User: The target is the excinuclease ATPase subunit from Alteromonadales.

Target sequence: MAVLIFMGVCAFPVSAKDDVRSYLVDDILKTEQAKQILGDEISFYFGTQKHPKIVKTLSFIKTNKKTNAFNKTDLKACQWVFLSAMKQLKQMAINKGGNAVVNIKSNYKNNLTSSNSEFRCGAGVFIAGVALTGDVVKLK

Starting nanobody, numbered sequentially along the chain: DVQLQESGGGLVQAGGSLRLSCAASGSSVSSYMMGWWRQAPGKEREFVARITTAGDTKLADSVKGRFTISIDSAENTLALQMNRLKPEDTAVYYCFAWRGTMYWGQGTQVTVSS

The two are predicted to dock like this:
């Protein structure tokens, strides 16, 4: 009785693994595109990067973003989705009344990793994803 | 919408090669992520390979180094070159096109004898 219709119901590949890799934040954040999208209203500090003194800690925040892979390389997809996640961190920081996000870490699939220079991205058959955490603060 | 028709399947001895082709009509292959899945008797459907519109490829670990995926935009076809075939590669091979919606071909049988 099992009609093979269920073979066509699943939209994703069964058991296809993401390629989870580290990518340099500066390869995208130093571009003119990233500077225009992120502006300078909110400062971002990854891992244990040095930052000015914290005047007030406002909120712990998380973001989880995905992008479609159909028209991209892994590198381009991961850079774009990272920039999307950073844009969301910016908006959340503004909404919380902060001027910075510090202690930014990768949290892809709840695997928390800290790096001053890299982010983690999972690039699969159909989608790429980045998850970040950070602390919204006011810096001096 | 796109319609897909596979060809090139057949019987081949272990160690041999086959080239599968997938002809597309109704739309250009260059507008879709194109790829191949396979299903062996009694097993779940398994990802084989795909190529994005930017030319980026991914292959399943079980076929890396043996299979190559390519697009011929002029002929509006997708190809899968399969080398050093093993009995474990025996399956029905399905072509797919994806751009948010999935389109499938009807499949072509590949049988690898020992």

Advisor: All structures and binding effects here are computed, not measured.

User: The first design is M33L+T52N+A54I. Nanobody M33, in CDR1, touches target F70, V125 and F126. In CDR2, T52 touches target F70 and hydrogen-bonds to the K72 backbone, while A54 touches K72. What happens?

Advisor: It is predicted to improve binding and becomes the reference. L33 keeps target F70 and F126, N52 adds a hydrogen bond to the A69 backbone, and I54 also reaches N71. Nanobody T53 gains a bond to the F70 backbone, while R50 loses one to G124. A closer grip on this target loop probably helps, though no single change can be credited.

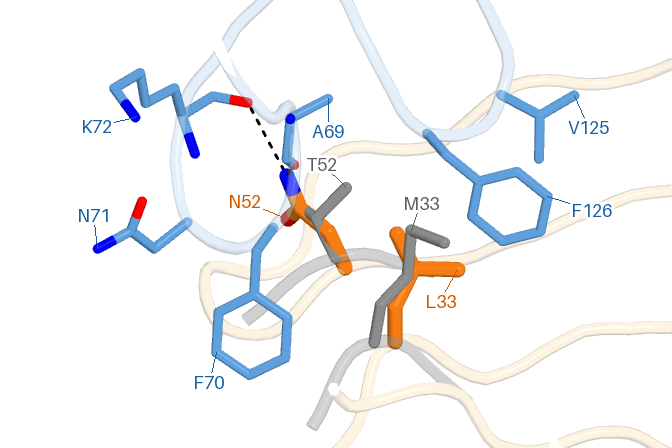
T52N and M33L near target A69–K72, V125 and F126, with old side chains gray, new ones orange and target residues blue. Each close-up shows one of several predicted models, with close polar atoms joined by dashes; the discussion ignores those that don't recur across predictions.

User: What about N52V+T53A+I54G? All three sit against that loop, with T53 touching target F70 and bonding to its backbone.

Advisor: Predicted affinity is much lower. V52 touches target F70 and N71, A53 only N71, and G54 nothing consistently. The hydrogen bonds from positions 52 and 53 disappear, which likely loosens the loop.

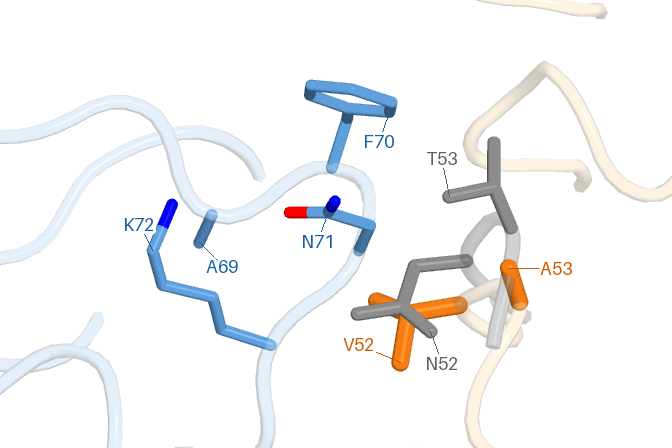
N52V and T53A beside target A69–K72.

User: And I54N+K58R+F96E? I54 contacts target N71 and K72, K58 forms a salt bridge with D74 and touches G124, and F96 in CDR3 rests on F126.

Advisor: It scores far below the reference, with no reliable binding arrangement. Arginine keeps the positive charge, but a glutamate beside the nonpolar target F126 may be costly.

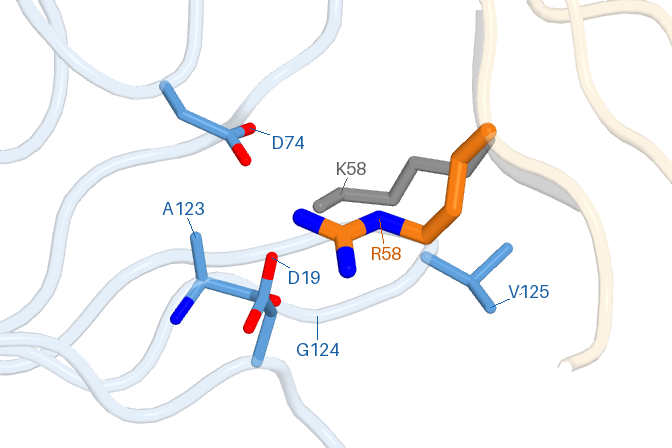
K58R laid onto the earlier pose, near target D19, D74 and A123–V125.

User: Next is T53V+D56F+F96T. T53 lies on target F70, F96 on F126, and D56 touches T73 close to D74.

Advisor: This is a predicted gain, and the new reference. V53 keeps the backbone-to-backbone bond with target F70 and adds N71, while F56 lies against T73 and D74. T96 makes no lasting contact, but framework W37 now meets target F126. Removing the repulsion between two aspartates plausibly contributes.

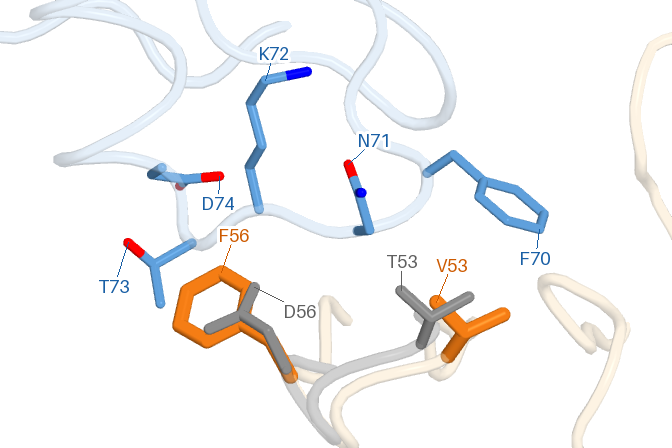
T53V and D56F along target F70–D74.

User: How does L33V+F56E+K58Y fare? L33 touches target F70 and F126, F56 covers T73 and D74, and K58 pairs with D19 and D74.

Advisor: It is predicted to impair binding severely, and its placement is uncertain. Adding an acid while removing a lysine probably suits these target aspartates poorly.

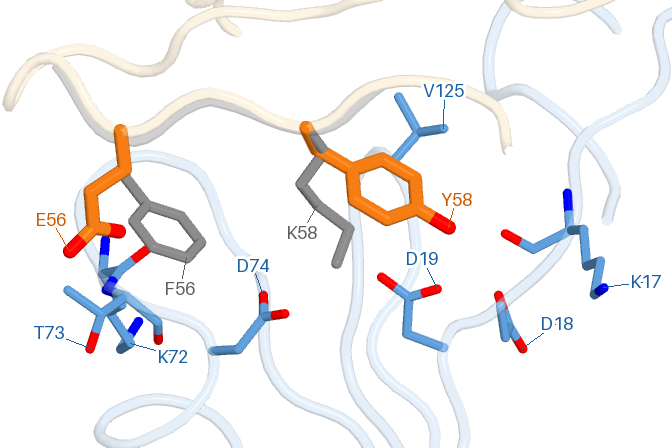
K58Y and F56E laid onto the earlier pose, near target K17–D19, K72–D74 and V125.

User: What of S30N+F56S+T57I? Of the old residues, only F56 has steady contacts, with target T73 and D74.

Advisor: Predicted affinity is about unchanged, so the reference stays. S56 just grazes target K72 and T73, and N30 and I57 make no steady contact. A ring at 56 therefore seems dispensable.

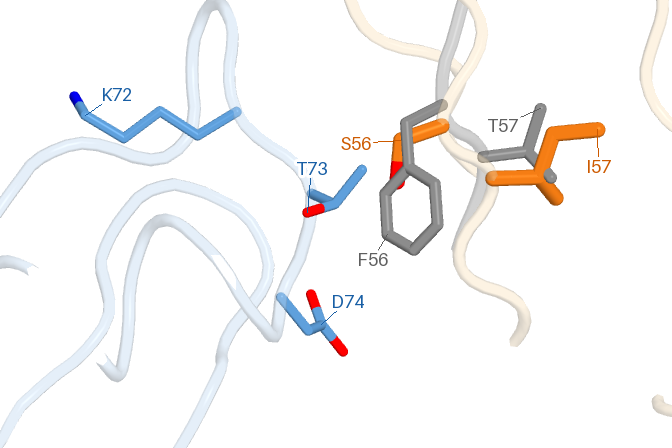
F56S and T57I near target K72–D74.

User: Then L33G+N52G+R99K? All three old residues touch target F70. L33 also meets F126, and N52 bonds to the A69 and K72 backbone.

Advisor: The predicted loss is large, with no dependable pose. The glycines remove side chains around target F70 and add flexibility, either of which could hurt.

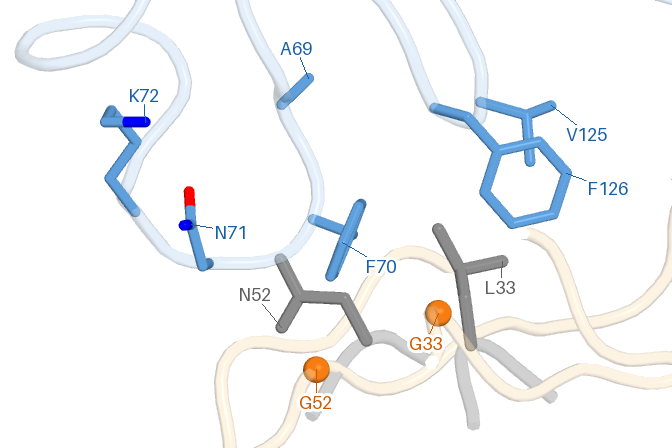
N52G and L33G near target A69–K72, V125 and F126.

User: Consider I54A+F56D+M102A. I54 touches target N71 and K72, F56 touches T73 and D74, and M102 in CDR3 touches I5 and F126.

Advisor: It scores well below the reference, and the nanobody shifts. A54 keeps only target N71, D56 again sits near D74, and A102 meets F12 instead. Framework contacts around target F12–V14 also rearrange. Renewed repulsion and reduced nonpolar contact are likely causes.

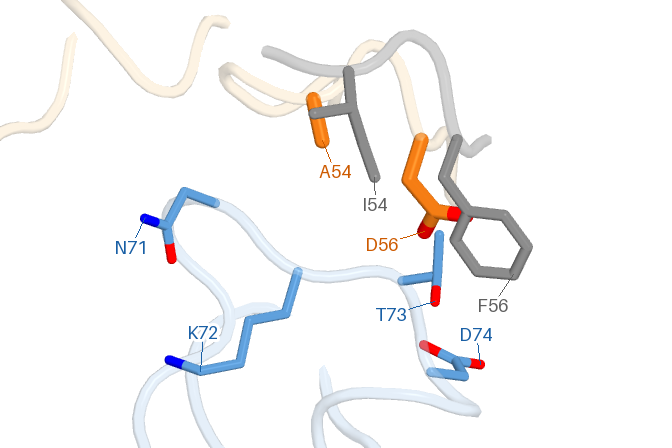
F56D and I54A beside target N71–D74.

User: How about Y32K+F56W+W98H? Y32 in CDR1 brushes target F70, F56 lies on T73 and D74, and W98 in CDR3 contacts both F70 and F126.

Advisor: Predicted affinity falls sharply, and no clear pose emerges. The smaller, more polar histidine may cover the two target phenylalanines poorly, though the other changes could matter too.

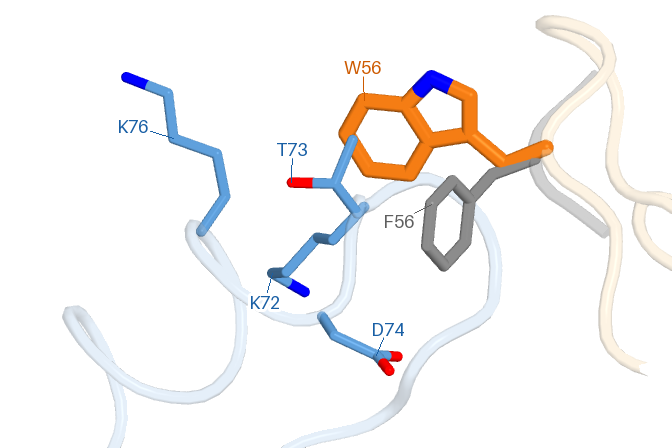
F56W laid onto the earlier pose, near target K72–D74 and K76.

User: And I54L+G100A? I54 rests on target N71 and K72, while G100 in CDR3 has no steady contact.

Advisor: This is predicted to impair binding greatly. The pose shifts, L54 keeps only target N71, and A100 still makes no steady contact. Nanobody F47 loses target A16, and F56 loses D74. Isoleucine's shape may fit better, or CDR3 may need glycine's flexibility; the design cannot separate these.

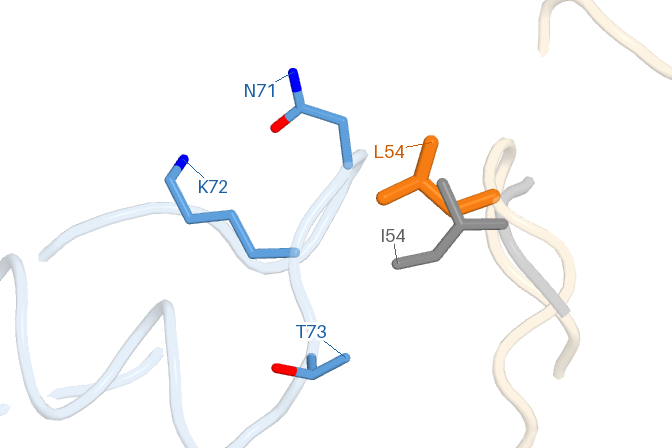
I54L beside target N71–T73.

User: What does R50Y+N52W+W98I do? R50 in CDR2 hydrogen-bonds to the target V125 backbone, N52 to that of A69 and K72, and W98 touches F70 and F126.

Advisor: It scores far below the reference and cannot be placed reliably. The new rings probably cannot reproduce those backbone bonds, and isoleucine offers less surface than tryptophan.

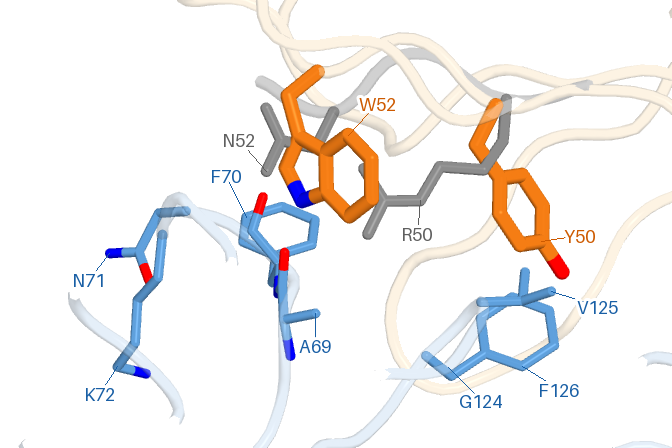
N52W and R50Y laid onto the earlier pose, near target A69–K72 and G124–F126.

User: Next, Y32Q+R50H+M102N. Y32 skims target F70, R50 bonds to V125, and M102 contacts I5 and F126.

Advisor: The predicted loss is large, and the arrangement uncertain. Histidine may be too short to reach target V125, and asparagine too polar for I5 and F126.

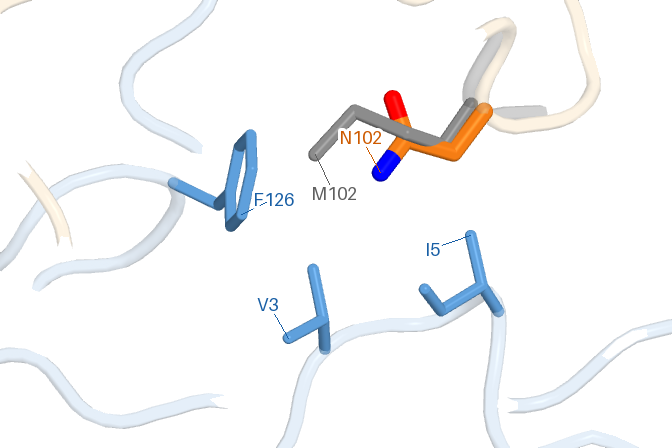
M102N laid onto the earlier pose, near target V3, I5 and F126.

User: What about R50G+F56P+G100D? R50 holds the target V125 backbone, F56 touches T73 and D74, and G100 has no steady partner.

Advisor: Predicted affinity is far lower, without a trustworthy pose. Glycine cannot supply arginine's side-chain bond, and the other changes may distort the nanobody's loops.

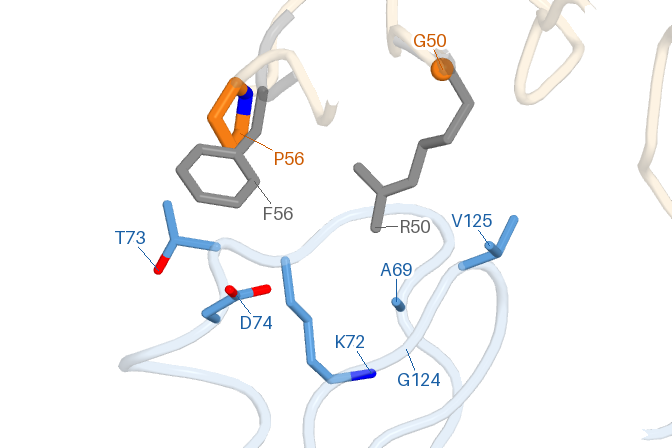
F56P and R50G laid onto the earlier pose, near target A69, K72–D74, G124 and V125.

User: And R50T+N52M+G100V? R50 and N52 bond to the target backbone at V125, A69 and K72, while G100 lacks steady contact.

Advisor: It is predicted to impair binding heavily, with no convincing placement. Threonine is short and methionine's side chain donates no hydrogen bond, so both anchors are probably lost.

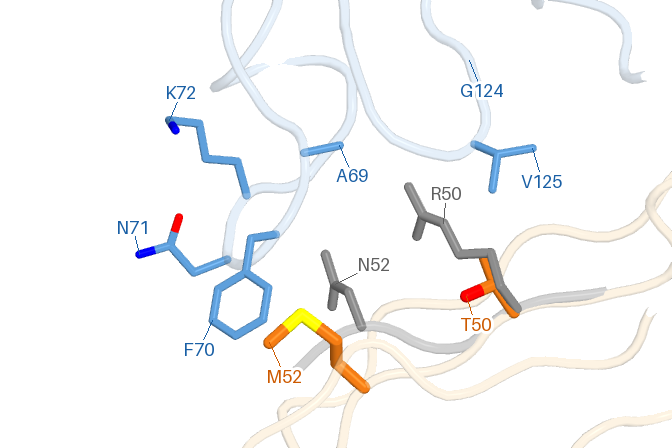
N52M and R50T laid onto the earlier pose, near target A69–K72, G124 and V125.

User: How does Y32W+F56Y do? Y32 lightly touches target F70, and F56 lies on T73 and D74.

Advisor: It scores above the reference and replaces it. W32 still only brushes target F70, and Y56 keeps T73 and D74. Tyrosine's hydroxyl might suit this polar patch, but the contacts do not explain the gain.

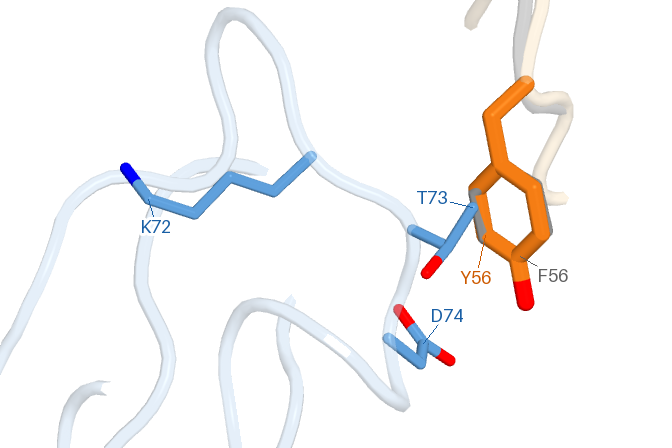
F56Y beside target K72–D74.

User: What about R50M+Y56L? R50 bonds to the target V125 backbone, and Y56 rests on T73 and D74.

Advisor: This is a large predicted loss, with no reliable pose. Since serine was tolerated at 56, losing arginine's hydrogen bond is the likelier cause, although leucine may contribute.

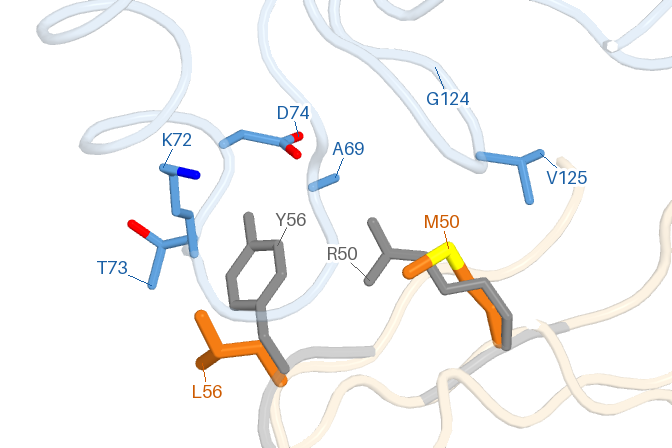
Y56L and R50M laid onto the earlier pose, near target A69, K72–D74, G124 and V125.

User: Which design is best overall?

Advisor: The one carrying Y32W+M33L+T52N+T53V+A54I+D56Y+F96T. Its predicted affinity is far higher than the start's, and its interface is modelled with confidence.

Final sequence: DVQLQESGGGLVQAGGSLRLSCAASGSSVSSWLMGWWRQAPGKEREFVARINVIGYTKLADSVKGRFTISIDSAENTLALQMNRLKPEDTAVYYCTAWRGTMYWGQGTQVTVSS

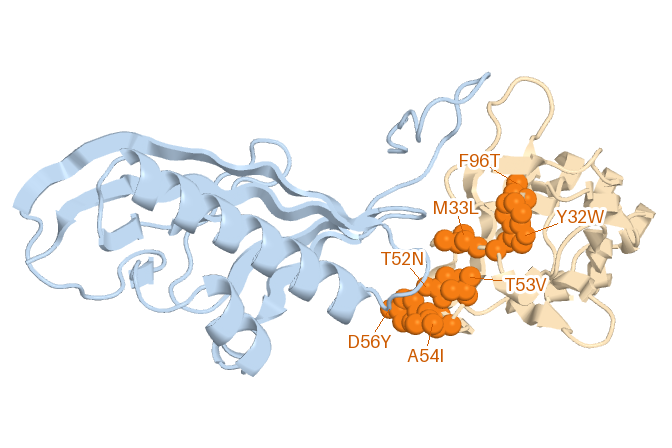
The final complex, with the target pale blue, the nanobody pale orange and changed side chains as orange spheres.

User: What does this target want from a binder?

Advisor: The predictions favor nonpolar cover for target F70 and F126, supplied by nanobody L33, W98 and M102, with R99 also against F70. They favor hydrogen bonds to the target backbone, from R50 to V125 and from N52 to A69 and K72, with branched V53 and I54 along the F70–K72 loop. Near target D74 they favor a positive K58 and an uncharged residue at 56, tyrosine in the best design. Framework W37, E44, R45, F47 and W104 hold target F12–A16.

The predictions argue against an acid at 56, small or polar replacements at 33, 98 and 102, and replacing R50, N52 or G100. Because the changes always came in groups, these preferences are inferences rather than isolated effects.